The target is a bacterial protein containing a cytochrome c-552/4 domain, and the sequence shown may be only one domain of it.

Target sequence: MKMRILILIFMVAFIGNSSLKAQEFTYVGANKCKMCHNKVETGGQYAQWVESRHSKAMESLSATEALDPKCNKCHSTHGSVKIDLVTGLKVTEGVSCESCHGPGSAYFPNAIMKSREASMAKGLILPTEKVCVTCHNPESKHYKGFNYKEALAKVAHPKPAA

The starting binder, a 79-residue miniprotein: SEEEDAEDEALDAEDEATLEVLYEIDITLSEPLLLQTQSGKMDEELAAALYREAMKVAKMISKIDKRMNARARRRAARA

Backbone model:
């Protein structure tokens, strides 16, 4: 009786392991974020990003540098992530939404995005300084120090007050 | 005016349709570049040529994004 119960418990645990792979989130690309985040009345977050240095980070690289992992890991969202997790990223989009907010495959749908709690349950990150210093650190060839408060003032795109 | 807003919507729809095509091209060019970055299996000269073509597409996307943003700002200023 106890051995049959252990076998059943082991089989249930074994079946349960396969569901963990179904929860893997992928990177869909900045254009998917534009659909909801490019309205002036709600803050125009996509438009602000388009004007930022992050969206243009690949423009400073030669073609050789753009293909070098030491350069592109910080100049593009793509360079920072495993290729198996990419479903829509463009190398040319630079450092985009999902670098700071996490892979968007599960949270980018409008119904999910309307709720912060639901979005965070689906992989949305509210970024802190930890995200920034992954790239803004002394290992960067052009590192001149990093002031988080000043940098945040340049890149933050909060929703306007109601 | 309602007429100006309707014209802006029509131009935005046209630009968005063009962008959808350009996104597909850019994603397609990016896939082998992603593979090259992580595995190094592609000829480096070919990878550089594909990157330069992807950057041309990205410039077209940027041009369209810029005019759509300008149109949105003008529309907001009318409000």
């Amino acid at each position: 009786m106890k051995m049959r119960i252990l076998i059943l418990i082991f089989m249930v645990a074994f079946i349960g392991n396969s569901s963990l792979k179904a929860q893997e989130f992928t990177y869909v690309g900045a254009n998917k974020c534009k659909m909801c985040h490019n309205k002036v009345e709600t803050g125009g977050q996509y438009a602000q990003w388009v004007e930022s240095r992050h969206s243009k980070a690949m423009e400073s690289l030669s073609a050789t540098e753009a293909l070098d992992p030491k350069c592109n890991k910080c100049h593009s969202t793509h360079g920072s992530v495993k290729i198996d997790l990419v479903t829509g990223l463009k190398v040319t989009e630079g450092v985009s939404c999902e670098s700071c907010h996490g892979p968007g495959s599960a949270y980018f749908p409008n119904a999910i995005m309307k709720s912060r709690e639901a979005s965070m349950a689906k992989g949305l990150i509210l970024p802190t300084e930890k995200v920034c210093v992954t790239c803004h650190n002394p290992e960067s060839k052009h590192y001149k120090g990093f002031n988080y408060k000043e940098a945040l003032a340049k890149v933050a795109h909060p929703k306007p007050a109601a | 005016s309602e007429e100006e807003d309707a014209e802006d919507e029509a131009l935005d729809a046209e630009d968005e349709a063009t962008l959808e095509v350009l996104y597909e091209i850019d994603i397609t060019l990016s896939e082998p570049l992603l593979l090259q970055t992580q595995s190094g299996k592609m000829d480096e000269e070919l990878a550089a040529a594909l990157y330069r073509e992807a950057m041309k597409v990205a410039k077209m996307i940027s041009k369209i994004d810029k005019r759509m943003n300008a149109r949105a700002r003008r529309r907001a200023a009318r409000a």

The site combines target helices, which carry Lys34, Tyr46, Glu51, Glu59 and Leu67, with loops that carry Val81, Lys90, Val91 and Thr92. The binder meets it with two helices. Every structure here is a model, and every verdict on binding comes from calculation, with nothing measured. Each step mutates the current lead, the best binder so far, and is compared with it.

## Step 1: Ala48Lys

Q: Does Ala48Lys move predicted binding up, down, or leave it flat?

A: Flat. Ala48, on the binder's second helix, only grazes target Ala63 and Leu67. The longer lysine rests against target Ala63 and Thr64 and hydrogen-bonds to the latter, but this brings no clear benefit. The starting design remains the current lead.

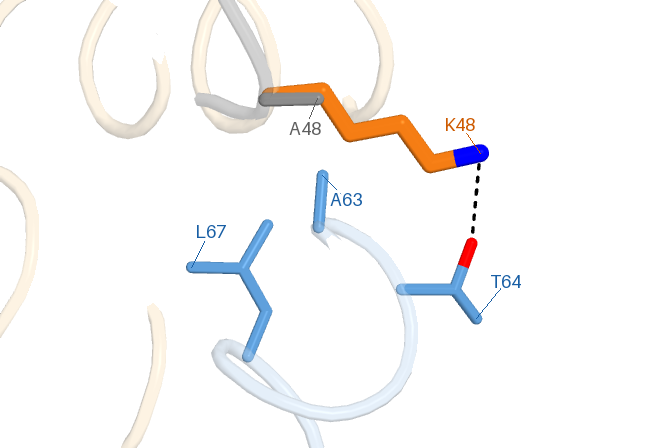
Ala48Lys beside target Ala63, Thr64 and Leu67, with the old side chain gray, the new one orange and target residues blue. Each close-up shows one of several predicted models, with close polar atoms joined by dashes; some don't hold up in repeat predictions, and the text doesn't count them.

## Step 2: Asp26Asn/Leu34Lys

Q: Is Asp26Asn/Leu34Lys predicted to gain affinity?

A: No, predicted affinity is about unchanged. On the first helix, Asn26 keeps the aspartate's hydrogen bond to target Thr92. The new lysine gives up leucine's contact with target Val86 but bonds to the backbone of target His78 and Val81. Meanwhile binder Gln38 loses its own bond to Val81, so the changes may cancel. Neither mutation is kept.

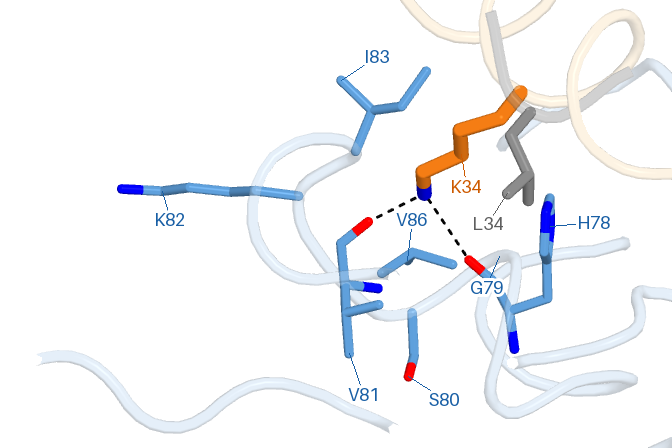
Leu34Lys with the target stretch from His78 to Ile83, and Val86.

## Step 3: Tyr51Met

Q: What is the expected affinity change for Tyr51Met?

A: An increase. Tyr51, on the second helix, hydrogen-bonds to the backbone of target Met58 and lies against Ala63 and Ala66. Methionine gives up Met58, keeps the alanines and reaches target Leu67 and Val91. Binder Leu33 also settles against Val91, and binder Gln36 and Thr37 against Leu67.

A flexible, nonpolar chain probably fits this hydrophobic patch better than a rigid ring, enough to outweigh the lost hydrogen bond. This variant becomes the current lead.

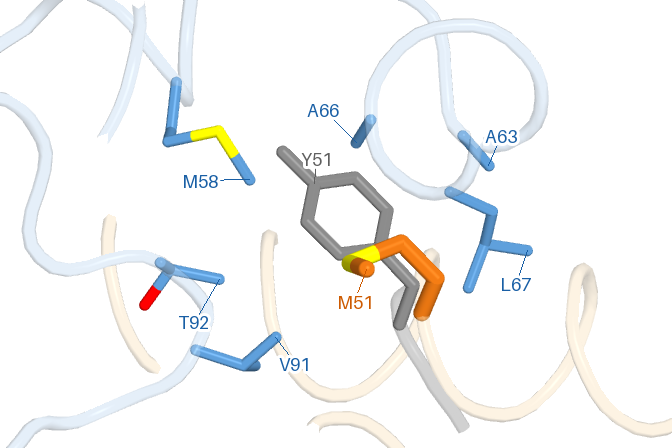
Tyr51Met among target Met58, Ala63, Ala66, Leu67 and Val91.

## Step 4: Glu16Gln

Q: Is Glu16Gln likely to improve, impair, or maintain modelled binding?

A: It likely maintains it. Glu16, on the first helix, forms a salt bridge with target Lys34, and glutamine replaces that with a neutral hydrogen bond. The charge here appears dispensable. The current lead stays.

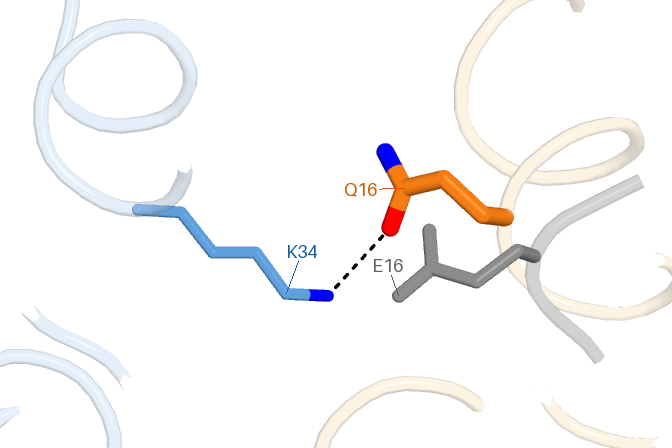
Glu16Gln beside target Lys34.

## Step 5: Ser62Arg/Asp65Glu

Q: Up, down, or flat: where does predicted binding go with Ser62Arg/Asp65Glu?

A: Up. Ser62, on the second helix, hardly reaches the target. Arginine extends along target Ser55, Lys56 and Glu59, forms a salt bridge with Glu59, and hydrogen-bonds to Ser55 and the backbone of Val50. Its long chain and positive tip suit a surface offering both a carboxylate and backbone carbonyls.

Glu65 keeps the aspartate's hydrogen bond to target Tyr46 and now lies against that residue, but loses the salt bridge to target Lys34. Arginine looks the likelier source of the gain, though neither mutation is tested alone. Both enter the current lead.

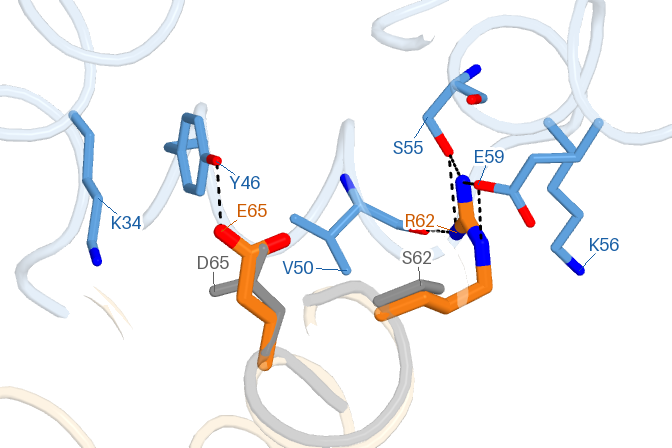
Ser62Arg/Asp65Glu with target Lys34, Tyr46, Val50, Ser55, Lys56 and Glu59.

## Step 6: Met51Phe/Glu65Phe

Q: Should we expect Met51Phe/Glu65Phe to raise affinity?

A: No, predicted affinity falls sharply. Phe51 touches target Met58 and loses Leu67 and Val91, much like the original tyrosine. Phe65 lies against target Lys34, Asn38, Tyr46 and Val50 but cannot hydrogen-bond to Tyr46. A poorly fitting ring at 51 and a lost polar group at 65 could each contribute. Both are discarded.

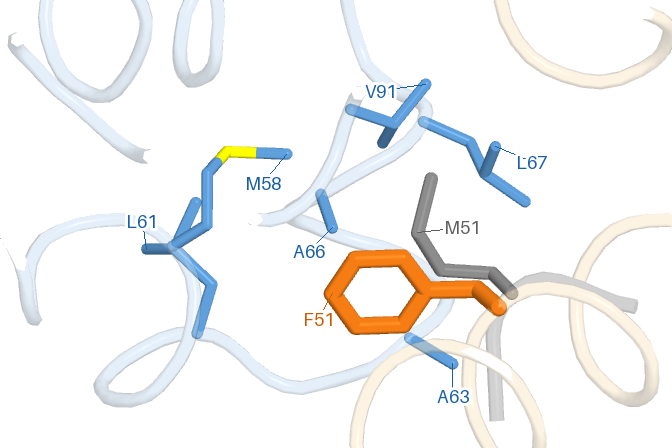
Met51Phe among target Met58, Ala63, Ala66, Leu67 and Val91.

## Step 7: Pro32Leu

Q: What change in affinity is predicted for Pro32Leu?

A: None to speak of. Neither residue at this first-helix position makes lasting contact with the target. Leucine generally suits a helix better than proline, but no benefit shows here, and binder Gln38 loses contact with target Val81 and Ile83. Proline stays.

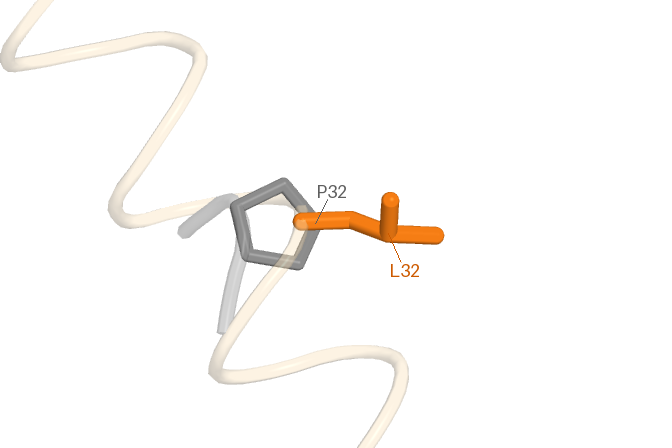
Pro32Leu, with no target residue near enough to draw.

## Step 8: Met51Ala/Asn69Leu

Q: Would you estimate that Met51Ala/Asn69Leu improves, impairs, or maintains binding?

A: It likely impairs it, and the predicted drop is large. Ala51 is too short to reach the hydrophobic patch that methionine covers. Farther along the second helix, Asn69 hydrogen-bonds to target Glu51 and the backbone of target Ala47; leucine touches both but bonds to neither. Lost nonpolar packing and lost polar pairing are both plausible causes, and this step cannot separate them. The current lead is unchanged.

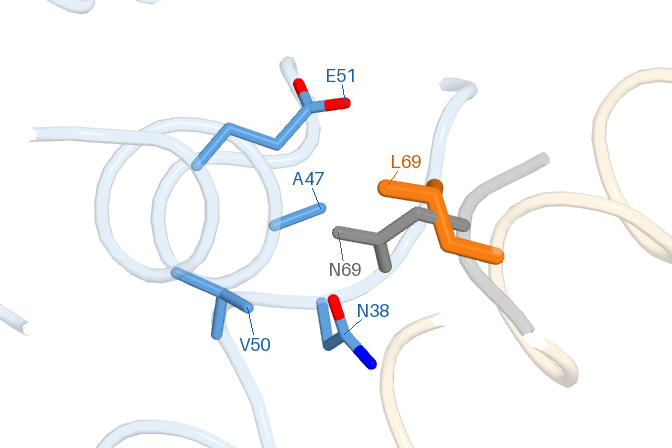
Asn69Leu beside target Asn38, Ala47, Val50 and Glu51.

## Step 9: Ile27Leu

Q: With Ile27Leu, is computed binding up, down, or flat?

A: Flat. Ile27, on the first helix, leans on target Lys90. Leucine does the same and also touches target Gly88. Either branched chain seems adequate against this loop, and isoleucine is retained.

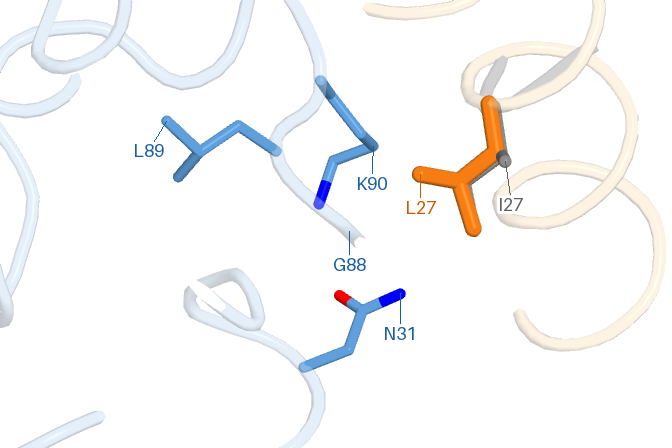
Ile27Leu near target Asn31, Gly88, Leu89 and Lys90.

## Step 10: Ala76Ser

Q: Is Ala76Ser a gain-of-affinity mutation in the model?

A: No, modelled affinity holds about level. Near the binder's C-terminus, alanine and serine alike only brush target Val40, and the added hydroxyl finds no partner on the target. The mutation is not kept.

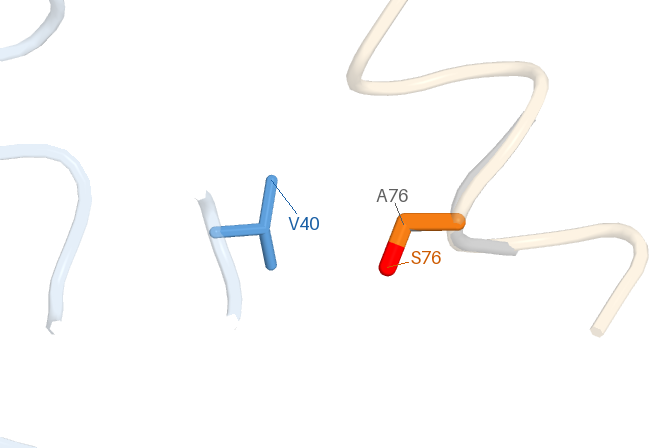
Ala76Ser beside target Val40.

## Step 11: Ser30Glu/Arg62Pro

Q: How is affinity expected to change with Ser30Glu/Arg62Pro?

A: It is expected to decrease. On the first helix, Glu30 keeps serine's hydrogen bond to the backbone of target Val91 and trades close packing for a salt bridge with target Lys90. Pro62 loses arginine's whole network, including the bridge to target Glu59, and merely skims Val50. Proline also lacks the backbone NH that a helix uses, so it is the likelier cause, although the pair is tested together. Neither is carried forward.

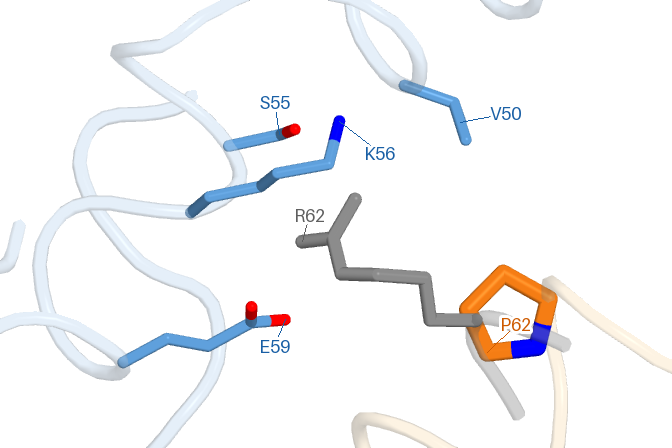
Arg62Pro with target Val50, Ser55, Lys56 and Glu59.

## Step 12: Asp26Glu

Q: In the prediction, does Asp26Glu improve, impair, or maintain binding?

A: It likely maintains it. The longer glutamate keeps aspartate's hydrogen bond to target Thr92 and adds a salt bridge with target Lys90. Such a pair may be worth little when water competes for both charges. Asp26 stays.

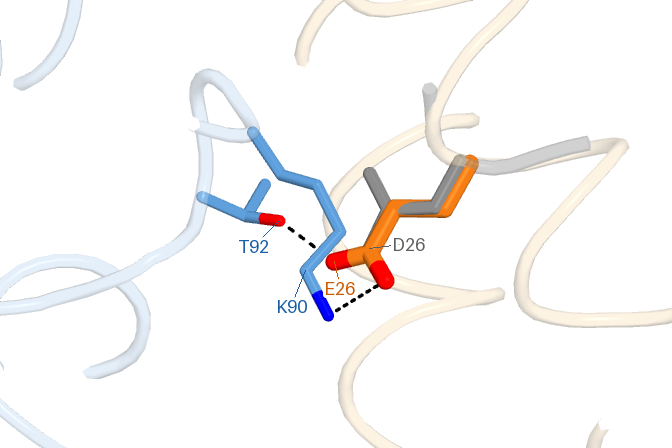
Asp26Glu beside target Lys90 and Thr92.

## Step 13: Glu16Val/Ala47Gly

Q: Does Glu16Val/Ala47Gly send predicted binding up, down, or neither?

A: Neither; it is flat. Val16 loses the salt bridge to target Lys34, but binder Glu65 picks one up, which may compensate. On the second helix, glycine removes the methyl group that rests on target Leu67. The pair is tolerated but not adopted.

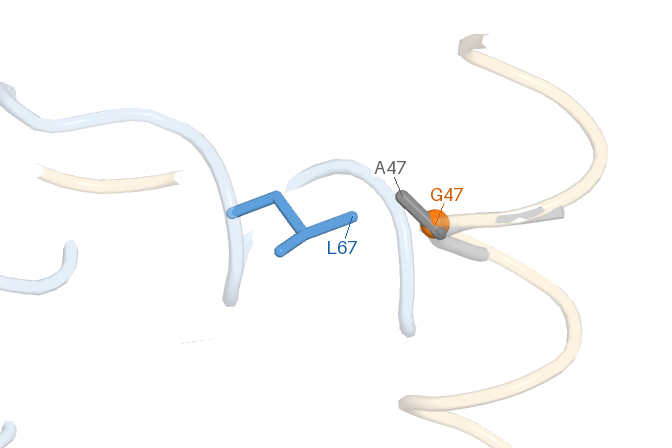
Ala47Gly beside target Leu67.

## Step 14: Thr37Ser

Q: Does the model give Thr37Ser a gain in affinity?

A: No, computed affinity is about the same. Thr37, on the first helix, sits against target Leu67, while the smaller serine leaves it and only grazes target His78. That contact seems to matter little by itself. The current lead stands.

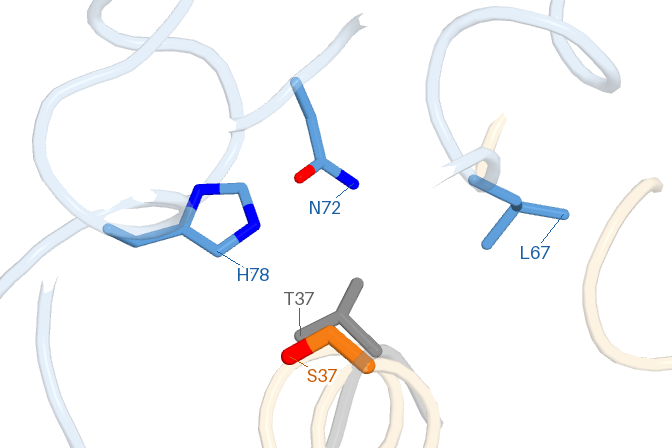
Thr37Ser near target Leu67, Asn72 and His78.

## Step 15: Arg62Glu/Glu65Lys

Q: What affinity change should we expect from Arg62Glu/Glu65Lys?

A: A large predicted decrease. Glu62 still touches target Lys56, but loses arginine's hydrogen bonds and puts a negative charge beside target Glu59, where there was a salt bridge. Lys65 keeps a hydrogen bond to target Tyr46, yet brings a positive charge into the neighborhood of target Lys34. Repulsion at 62 is the most direct explanation, though either reversal may contribute. Both are dropped.

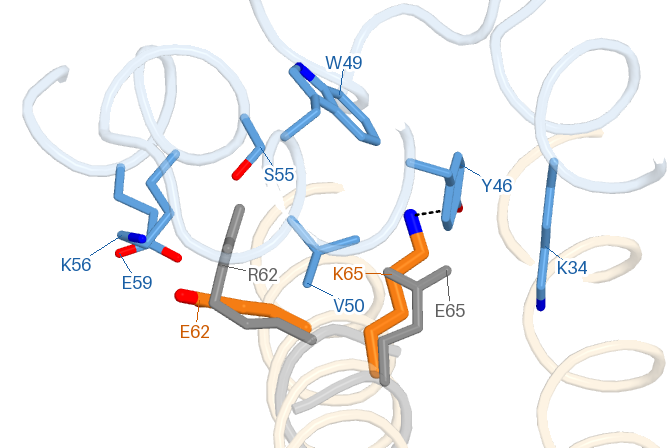
Arg62Glu/Glu65Lys with target Lys34, Tyr46, Val50, Ser55, Lys56 and Glu59.

## Step 16: Leu34Ile

Q: Is modelled binding improved, impaired, or maintained by Leu34Ile?

A: Likely maintained. Isoleucine keeps leucine's contacts with target His78, Ile83 and Val91 and adds Leu89. Since the lysine variant in step 2 also holds level, this position appears permissive. Leucine remains.

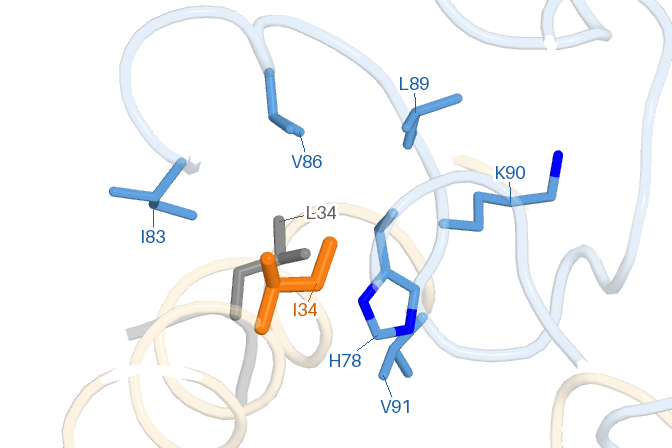
Leu34Ile among target His78, Ile83, Val86, Leu89 and Val91.

## Step 17: Tyr23Asn/Ala48Gln

Q: For Tyr23Asn/Ala48Gln, is the binding prediction up, down, or flat?

A: Flat. Tyr23, on the first helix, lies against target Asn31 and hydrogen-bonds to target Lys34; asparagine bonds instead to target Asn31 and Lys90. Gln48 bonds to target Thr64, as lysine does in step 1, again without clear gain. Neither mutation is kept.

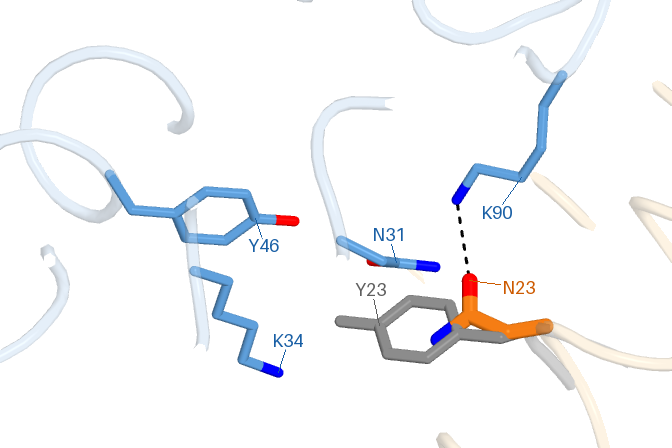
Tyr23Asn with target Asn31, Lys34, Tyr46 and Lys90.

## The resulting design

The best design is the lead from step 5, carrying Tyr51Met/Ser62Arg/Asp65Glu. Its predicted binding is far better than the starting design's, and its interface is modelled with confidence.

Final sequence: SEEEDAEDEALDAEDEATLEVLYEIDITLSEPLLLQTQSGKMDEELAAALMREAMKVAKMIRKIEKRMNARARRRAARA

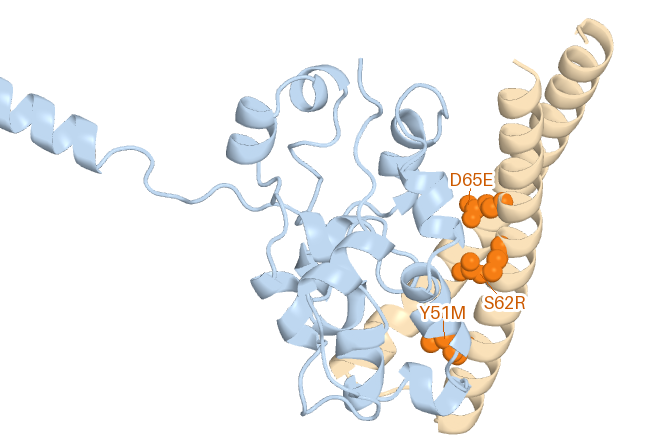
The final complex, with the target pale blue, the binder pale orange and the side chains that differ from the start as orange spheres.

## What this target wants

The predictions favor a binder anchored by its second helix. Position 51 does best with a flexible, nonpolar side chain, methionine, spanning target Ala63, Ala66, Leu67 and Val91. Position 62 favors a long, positive hydrogen-bond donor, arginine, facing target Ser55 and Glu59. The best design also has polar partners for target Tyr46 and Glu51 in binder Glu65 and Asn69. The evidence for 62, 65 and 69 comes from paired mutations only.

The first helix covers the target loops around Ile83, Lys90 and Val91 and tolerates varied side chains, while added polar contacts at binder positions 26 and 48 bring no clear predicted gain. The predictions argue against a ring or a very short side chain at 51, proline or negative charge at 62, and nonpolar replacements at 65 or 69. They also caution against positive charge at 65, though it is tried only alongside the reversal at 62.